Designing a minibinder against CutA

The target is the divalent-cation tolerance protein CutA from unclassified Candidatus Aminicenantes.

Target sequence: MTQSNRSPLKTSFSLVLTTVPDQATGESLAHLLLEKRAAACVTIIGGGESFFWWEGKVQKEKELVILIKTKKDNFNQLVELISRHHPYEVPEIIALPIEAGFQPYLEWIKNETSLLNE

Starting binder sequence: GERKKGAELSYTEQNPEYILVVFAYYKSKNEVEFRANIVLYDKDGNQAAFKEYEKIVKVKNKKELKKLFKKYVKEMKKEVKELKKELKKR

Predicted structure:
């Protein structure tokens, strides 16, 4: 018998999204985030187009979507690293909580994002 | 369309051997930071080296900024060559 049907249990992990204008920027970011142990895995998805309002007009931009699997506690570090290495002034950097996952995979994320002060 | 630039100038280069990304950001009206990342790949496509570089320069105007940025990119290309030499010594 379950004790609760209220809020879903949330893990201590996040899926963080950002976008970049080209492959080189995306791969450079992926390597940076892994080197700093700020992320366990970075996936680049090409072929994206973003549509949005800017200065009174609908803009269209070709972009790549970057999926970052990491610990929730790493979000501020991710914002710092991404914003300092991004060609946009206000890059999209948003986090979605990972509600559940395959436990060996979640443990792997934890292990790969354990910082040793460098 | 285009997004609002955070980096005043940018340079990216990608091939099977390496990635070089260089951005220029205003710190103040007369001060610009150049940031560069170099990723080197081995023959199997795995990361063999990763390096970050930064340099702060004073600039009088945008024309001087473009000149200094082009010089910095040339310096980073030399750095790629030096890193390749270091890897071959192993």
């Amino acid at each position: 018998m379950t004790q609760s049907n209220r809020s879903p249990l949330k893990t201590s992990f996040s899926l963080v999204l950002t976008t970049v204008p080209d492959q080189a920027t995306g791969e450079s970011l992926a390597h940076l985030l892994l080197e700093k142990r700020a992320a366990a895995c970075v996936t680049i998805i090409g072929g994206g187009e973003s549509f949005f309002w800017w200065e009174g007009k609908v803009q269209k931009e070709k972009e790549l979507v970057i999926l970052i699997k990491t610990k929730k506690d790493n979000f501020n570090q991710l914002v710092e690293l991404i914003s300092r290495h991004h060609p946009y002034e206000v890059p999209e950097i948003i986090a979605l909580p990972i509600e559940a996952g395959f436990q060996p995979y979640l443990e792997w994320i934890k292990n790969e994002t354990s910082l040793l002060n460098e | 369309g285009e997004r609002k630039k955070g980096a005043e100038l940018s340079y990216t280069e990608q091939n099977p051997e390496y990635i070089l990304v260089v951005f220029a950001y205003y710190k103040s009206k007369n001060e610009v930071e150049f940031r560069a990342n170099i990723v080197l790949y081995d023959k199997d496509g795995n990361q063999a080296a990763f390096k970050e570089y930064e340099k702060i320069v004073k600039v009088k105007n945008k024309k001087e900024l473009k000149k200094l940025f082009k010089k910095y990119v040339k310096e980073m290309k030399k750095e790629v060559k030096e890193l390749k030499k270091e890897l071959k010594k192993r």

All structures and binding effects described here are computed, and none has been measured.

What does K4R/E54D do to the starting binder, our first parent sequence? It is predicted to be neutral. In the loop near the binder's N-terminus, R4 keeps the backbone hydrogen bond to target E89, trading lysine's contact with target W54 for contact with Y88 and a salt bridge to E63. On strand 4, the shorter D54 loses the salt bridge to target R84. Gain and loss may cancel, and the parent sequence stays.

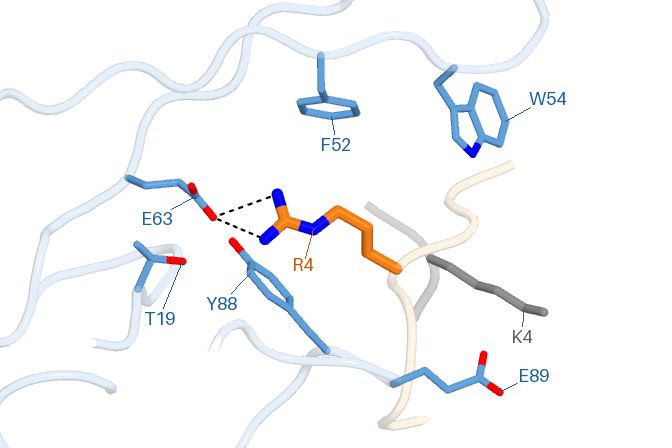
K4R near target W54, E63, Y88 and E89, with the old side chain gray, the new one orange and target residues blue. Only one of the repeated predictions is pictured each time, with dashes for its possible hydrogen bonds; some don't hold up in repeat predictions, and the text doesn't count them.

How does Q14G/R35V/Q47H fare? This mutant is predicted to bind worse. Glycine on strand 1 gives up Q14's hydrogen bonds to target E27 and the A24 backbone. V35 on strand 3 touches target H85 but cannot bond to the R84 backbone as arginine does. Loop residue H47 still lies against target H31, without glutamine's hydrogen bonds to H31 and E35. Any of these losses could contribute.

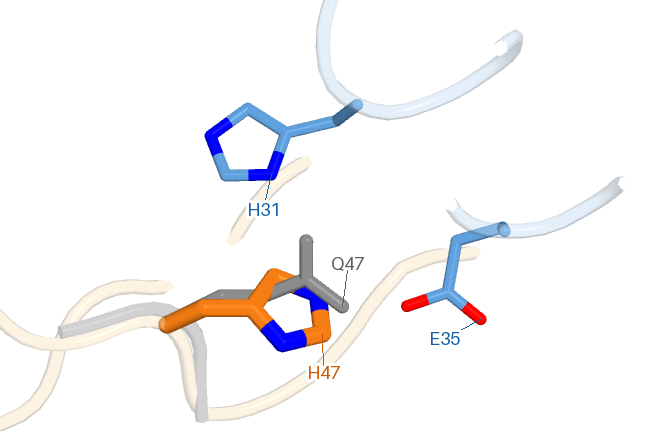
Q47H beside target H31 and E35.

What follows from R3H/Y25S? The pair is predicted to be deleterious. Loop residue H3 stays against target F52 and Y88, but arginine's salt bridge to target E63 becomes a hydrogen bond. On strand 2, Y25 bonds to the backbone of target R84 and H86, while serine makes no lasting contact. Serine also has a hydroxyl, but probably lacks the reach.

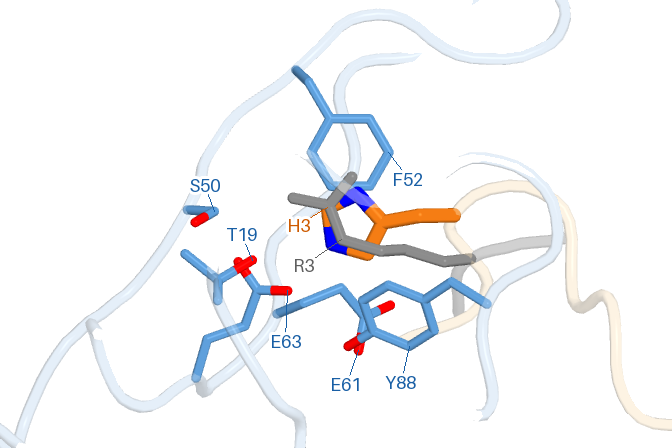
R3H among target F52, E61, E63 and Y88.

What about F23G/Y25P, both on strand 2? Predicted binding is far worse, and the mutant cannot be placed reliably on the target. In the parent sequence, F23 covers target H85, H86 and P87, next to Y25's hydrogen bonds. The replacements remove both rings, and since glycine and proline suit strands poorly, the binder's sheet may suffer too.

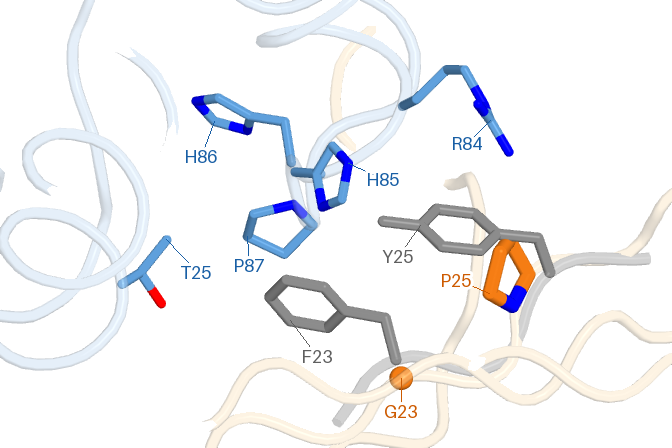
F23G/Y25P laid onto the parent sequence's pose, near target R84, H85, H86 and P87.

What is the effect of K4R/Y26R/Q47L? It is predicted to be beneficial, and this mutant becomes the parent sequence. R4 again pairs with target E63 and rests against Y88. L47 exchanges hydrogen bonds for nonpolar contact with target H31 and E35, and binder E52 gains a hydrogen bond to target H85. Position 26 on strand 2 has no stable target contact before or after. No single replacement can take the credit, but glutamine's hydrogen bonds at 47 appear dispensable.

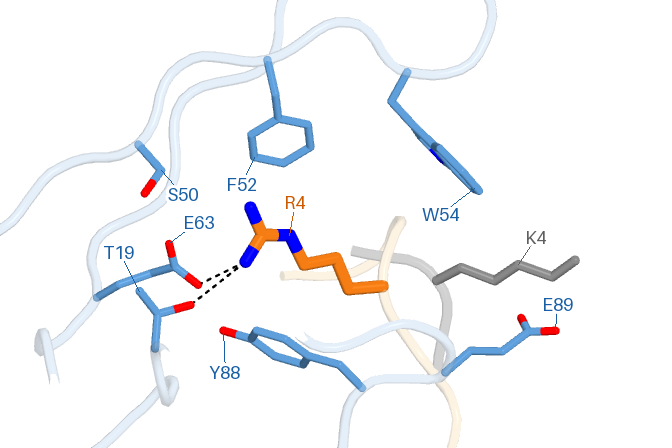
K4R with target W54, E63, Y88 and E89.

Where does V39Q/E52N lead? The mutant is predicted to bind much worse, with no trustworthy model of the complex. V39 on strand 3 normally sits against target S28 and H31, while E52 on strand 4 touches target L32, pairs with K36 and bonds to H85. A longer, polar residue may fit badly at 39, and uncharged asparagine cannot keep the salt bridge.

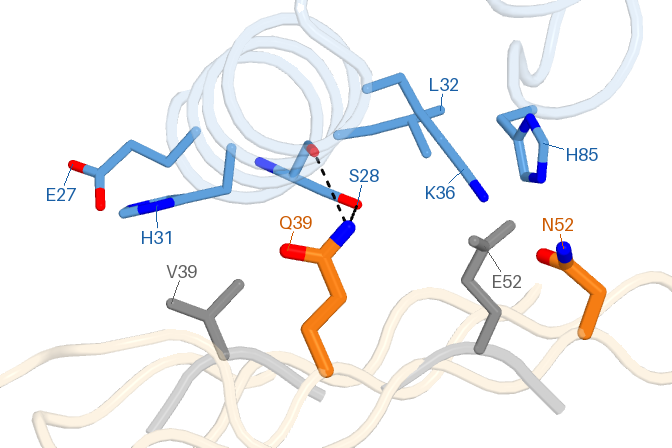
V39Q/E52N and target S28, H31, L32, K36 and H85.

Does G6R/R35M change anything? The predicted effect is neutral, so the parent sequence is unchanged. Loop residue R6 retains glycine's backbone bond to target P87, adds hydrogen bonds to the backbone of target S83, R84 and H86, and touches Y88 and E89. M35 lies against target R84 and H85, shedding both arginine's hydrogen bond and its like charge beside R84. Extra contacts need not improve a design.

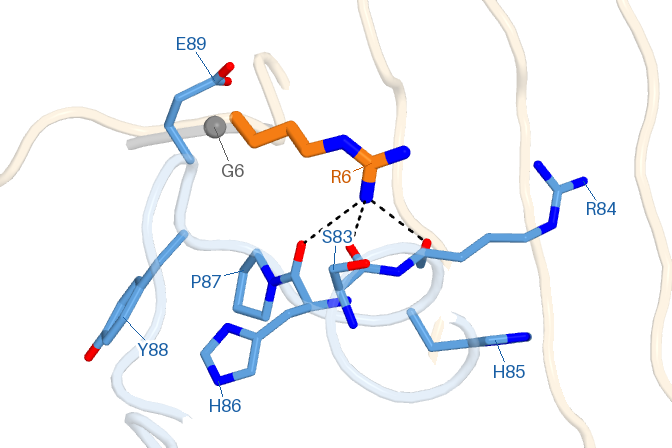
G6R along target residues S83 to E89.

How does the N-terminal loop respond to E2G/A7S? The replacements are predicted to be deleterious. Position 2 only grazes the target either way. S7 still touches target P87 and bonds to its backbone, but the bond is no longer between the two main chains. That shift or glycine's flexibility may loosen the loop, though the contacts offer no firm explanation.

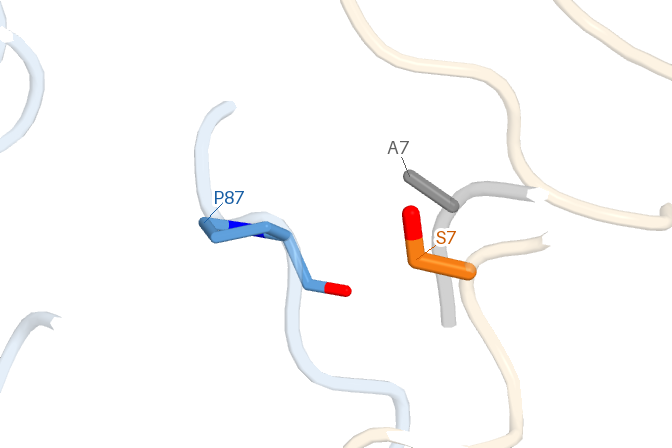
A7S next to target P87.

What happens with I19V/N37I? This mutant is predicted to bind better and takes over as the parent sequence. V19 on strand 2 preserves isoleucine's contacts with target A24 and E27. On strand 3, N37's hydrogen bonds to target S28 and H85 give way to I37 nestling among S28, L32 and H85. Binder T12 also gains a hydrogen bond to target D22. A branched hydrocarbon plausibly suits the patch beside target L32, although the two replacements are not tested apart.

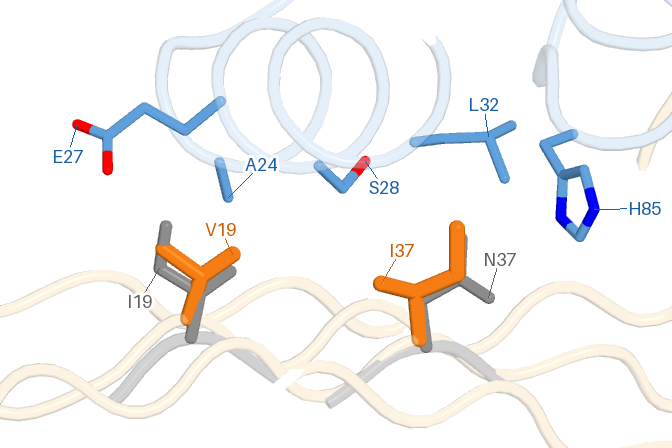
I19V/N37I facing target A24, E27, S28, L32 and H85.

What comes of R4I/T12K? The pair is predicted to be strongly deleterious. In the current parent sequence, R4's steady contact is its backbone bond to target E89; I4 loses it and leans on target W54 and E89. On strand 1, K12 turns threonine's hydrogen bond to target D22 into a salt bridge but leaves A24. The new charge pair apparently cannot offset the losses.

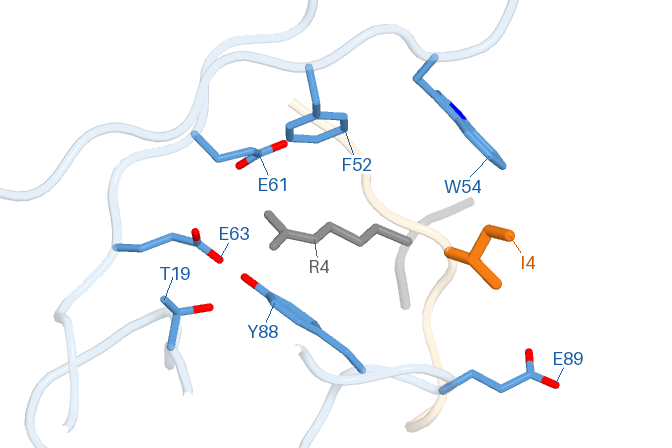
R4I near target W54, Y88 and E89.

How do the charge-preserving replacements R3K/E52D compare? They are predicted to weaken binding. K3 touches target W54, just as R3 does in this parent sequence. D52, a carbon shorter than glutamate, loses the salt bridge to target K36 and merely brushes K36 and L32. Reach seems to matter here as well as charge.

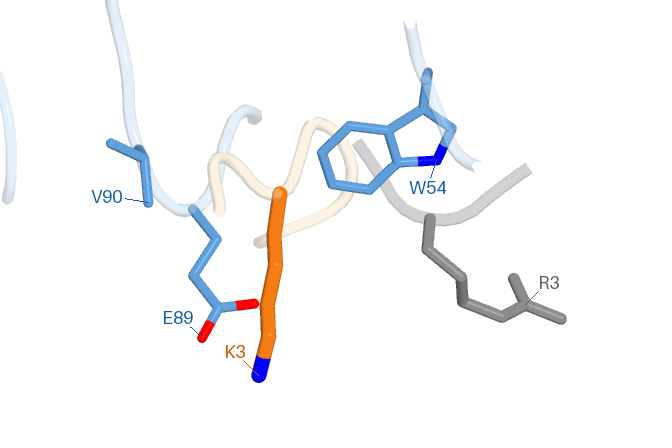
R3K near target W54, E89 and V90, with the old binder laid onto the new pose.

What does T12K/Q14N/S28G do? It is predicted to bind worse. K12 again pairs with target D22 and loses A24. The shorter N14 still touches target A24, but loses Q23 and the hydrogen bond to E27. Binder position 28 on strand 2 has no lasting target contact in either form. Elsewhere, binder E33 loses its salt bridge to target R84. A poorer fit along strand 1 is one likely cause.

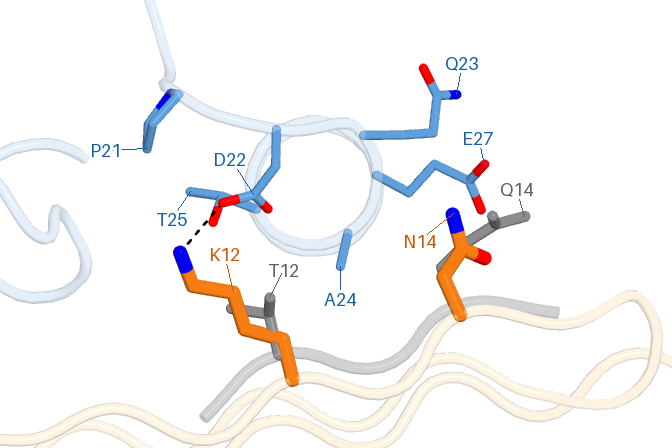
T12K/Q14N beside target D22, Q23, A24 and E27.

And Y25G/F50Y? A large drop in binding is predicted. G25 forfeits tyrosine's hydrogen bonds to the backbone of target R84 and H86, and binder R35 loses its own bond to R84. On strand 4, Y50 covers target H31, L32 and E35 as phenylalanine does. The contacts point toward position 25, though a cost from the added hydroxyl at 50 cannot be excluded.

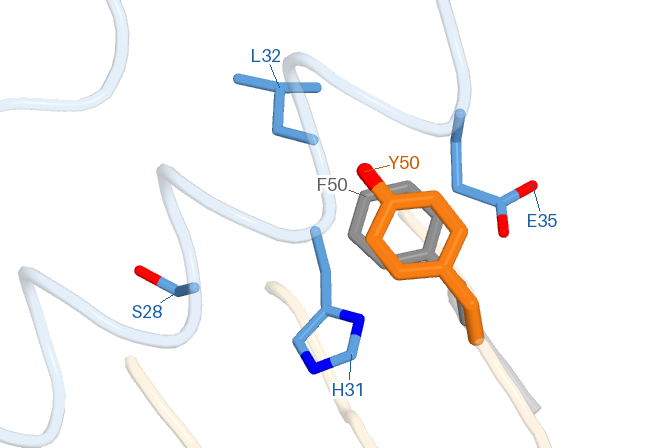
F50Y against target S28, H31, L32 and E35.

How does E33Q/I37F/L47F turn out? This mutant is predicted to bind far worse. Uncharged Q33 on strand 3 loses the salt bridge to target R84. F37 keeps target H85 but loses S28 and L32, while F47 touches target H31 as leucine does. Binder V21 and F23 also lose contacts, suggesting that the ring at 37 is too bulky and disturbs its neighbors.

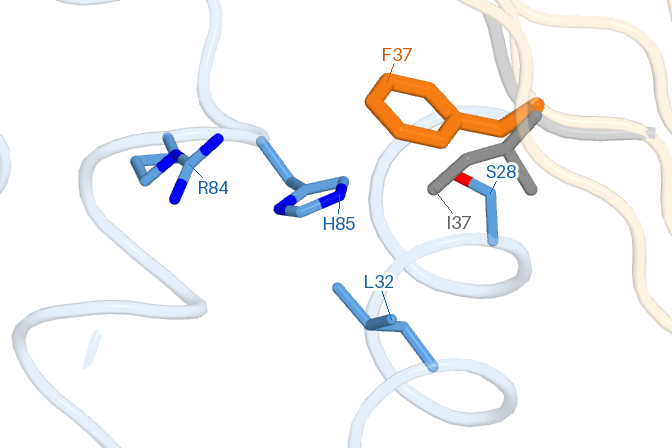
I37F among target S28, L32, R84 and H85.

What is the outcome of Q14P/F23Y/L68K? The combination is predicted to be deleterious. P14 abandons glutamine's contacts with target Q23, A24 and E27. Y23 gains a hydrogen bond to target T25 and keeps P87, but loses H85, and binder Y25 loses its bond to the target R84 backbone. Position 68, in the binder's helix, makes no steady target contact, so any effect there is probably indirect.

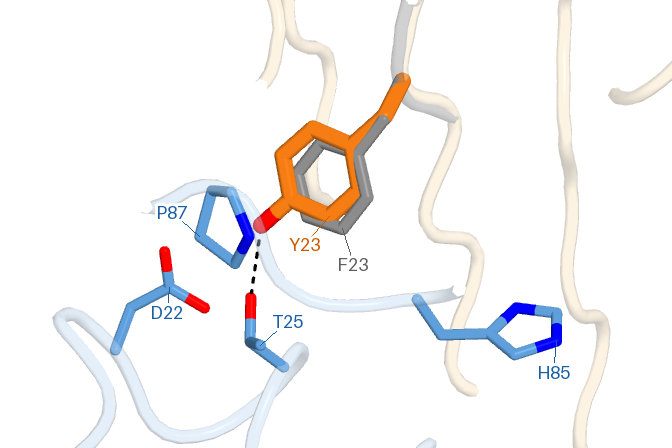
F23Y with target D22, T25, H85 and P87.

What does E33R/E52D bring? Predicted binding is much worse. R33 bonds to the backbone of target R84, but puts a positive charge where glutamate formed a salt bridge with that arginine. D52 bonds to target H85 and again misses K36. The new hydrogen bonds seem poor compensation for lost charge pairing and added repulsion.

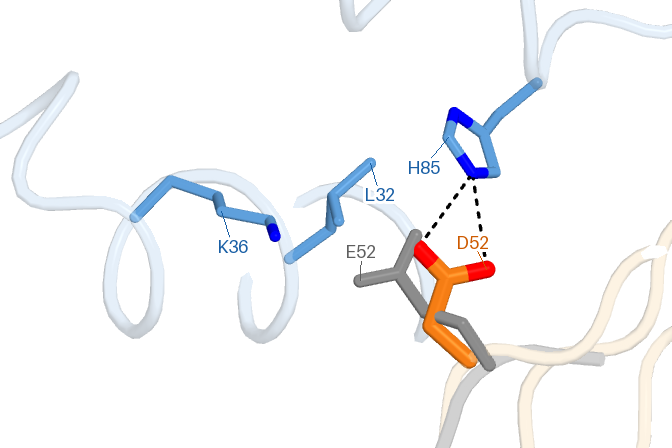
E52D near target L32, K36 and H85.

How does G6Q/E13L/V19A perform? The mutant is predicted to bind worse. Q6 keeps the backbone bond to target P87 and adds bonds to the backbone of target S83, H86 and Y88. Position 13 on strand 1 only skims target A24 before and after. A19 scarcely reaches target A24 and E27, which valine contacts well. Since a large residue at 6 appeared in a neutral mutant earlier, underfilling position 19 is a reasonable suspect.

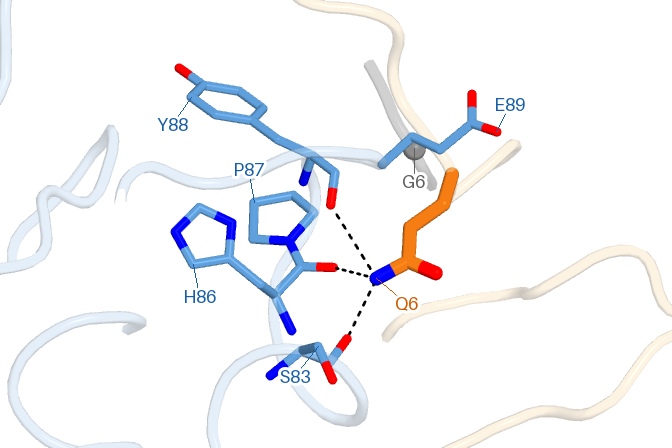
G6Q beside target S83, H86, P87, Y88 and E89.

What results from A7V/V19I/V21L? These replacements are predicted to be strongly deleterious. V7 retains alanine's contacts with target P87, and I19 retains valine's with target A24 and E27. On strand 2, however, V21 fits against target A24 and S28, whereas L21 only grazes T25 and S28. Binder T12 also loses target D22 and A24. Isoleucine served at 19 in earlier parent sequences, so leucine's shape at 21 is a likelier problem.

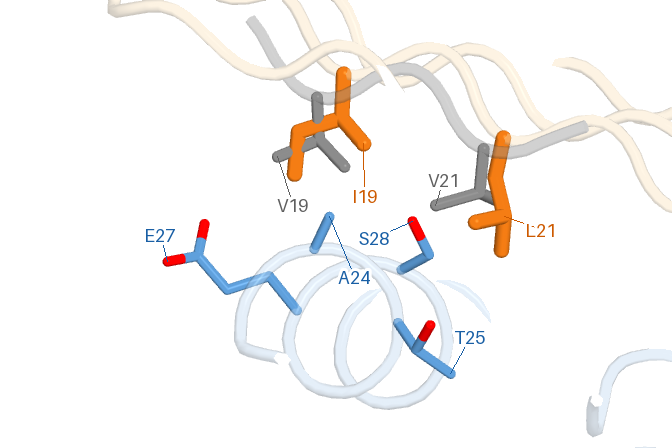
V19I/V21L facing target A24, T25, E27 and S28.

What about E2R/Y25E? This mutant is predicted to bind far worse. R2 lies against target F52 and W54, where glutamate hardly touches W54. E25 only brushes target R84, despite their opposite charges, and loses tyrosine's hydrogen bonds. Binder R4, G6 and A7 also lose their backbone bonds to target E89 and P87, so either replacement may have displaced the loop.

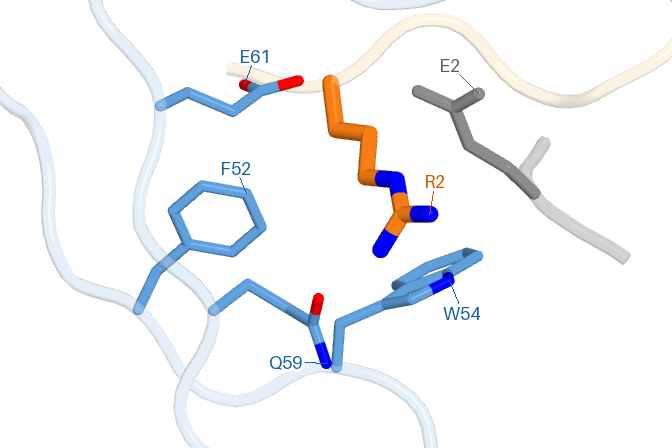
E2R near target F52, W54, Q59 and E61, with the old binder laid onto the new pose.

The best design is the parent sequence carrying K4R/I19V/Y26R/N37I/Q47L. It is predicted to bind far better than the starting binder, with a confidently modelled interface.

Final binder sequence: GERRKGAELSYTEQNPEYVLVVFAYRKSKNEVEFRAIIVLYDKDGNLAAFKEYEKIVKVKNKKELKKLFKKYVKEMKKEVKELKKELKKR

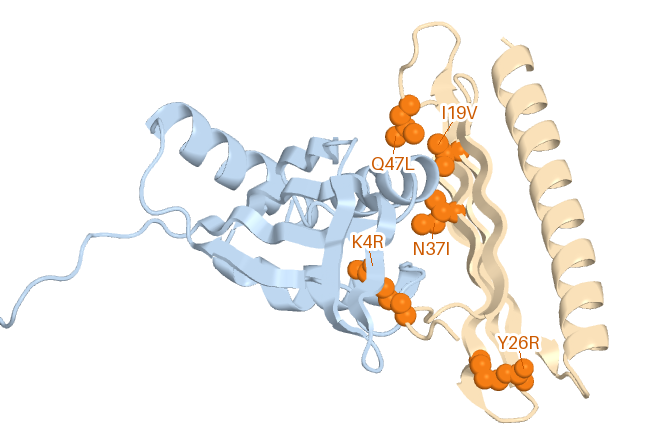
The final complex, with the target pale blue, the binder pale orange and side chains changed from the start as orange spheres.

What does this target want? Because replacements come in groups, preferences at single positions are inferences. Against the target helix from A24 to E35, the predictions favor nonpolar binder side chains of matching size: valine or isoleucine at 19, valine at 21 and 39, isoleucine at 37, leucine at 47 and phenylalanine at 50. Around these, T12 bonds to target D22, Q14 to target E27, and the untested Y41 to target E27 and H31.

Along target R84 to E89, the predictions favor F23 against H85 and P87, Y25 reaching the backbone of R84 and H86, and main-chain bonds from binder positions 4, 6 and 7. Every mutant lacking Y25 is predicted to bind worse. Glutamates are preferred at binder 33 and 52, opposite target R84 and K36, while 6, 35 and 54 appear more tolerant.

The changes to avoid, on these predictions, are shortening 14, 25 or 52, shrinking 19 to alanine, enlarging 21 or 37, putting lysine at 12, removing the negative charge at 33, and disturbing the N-terminal loop's backbone bonds.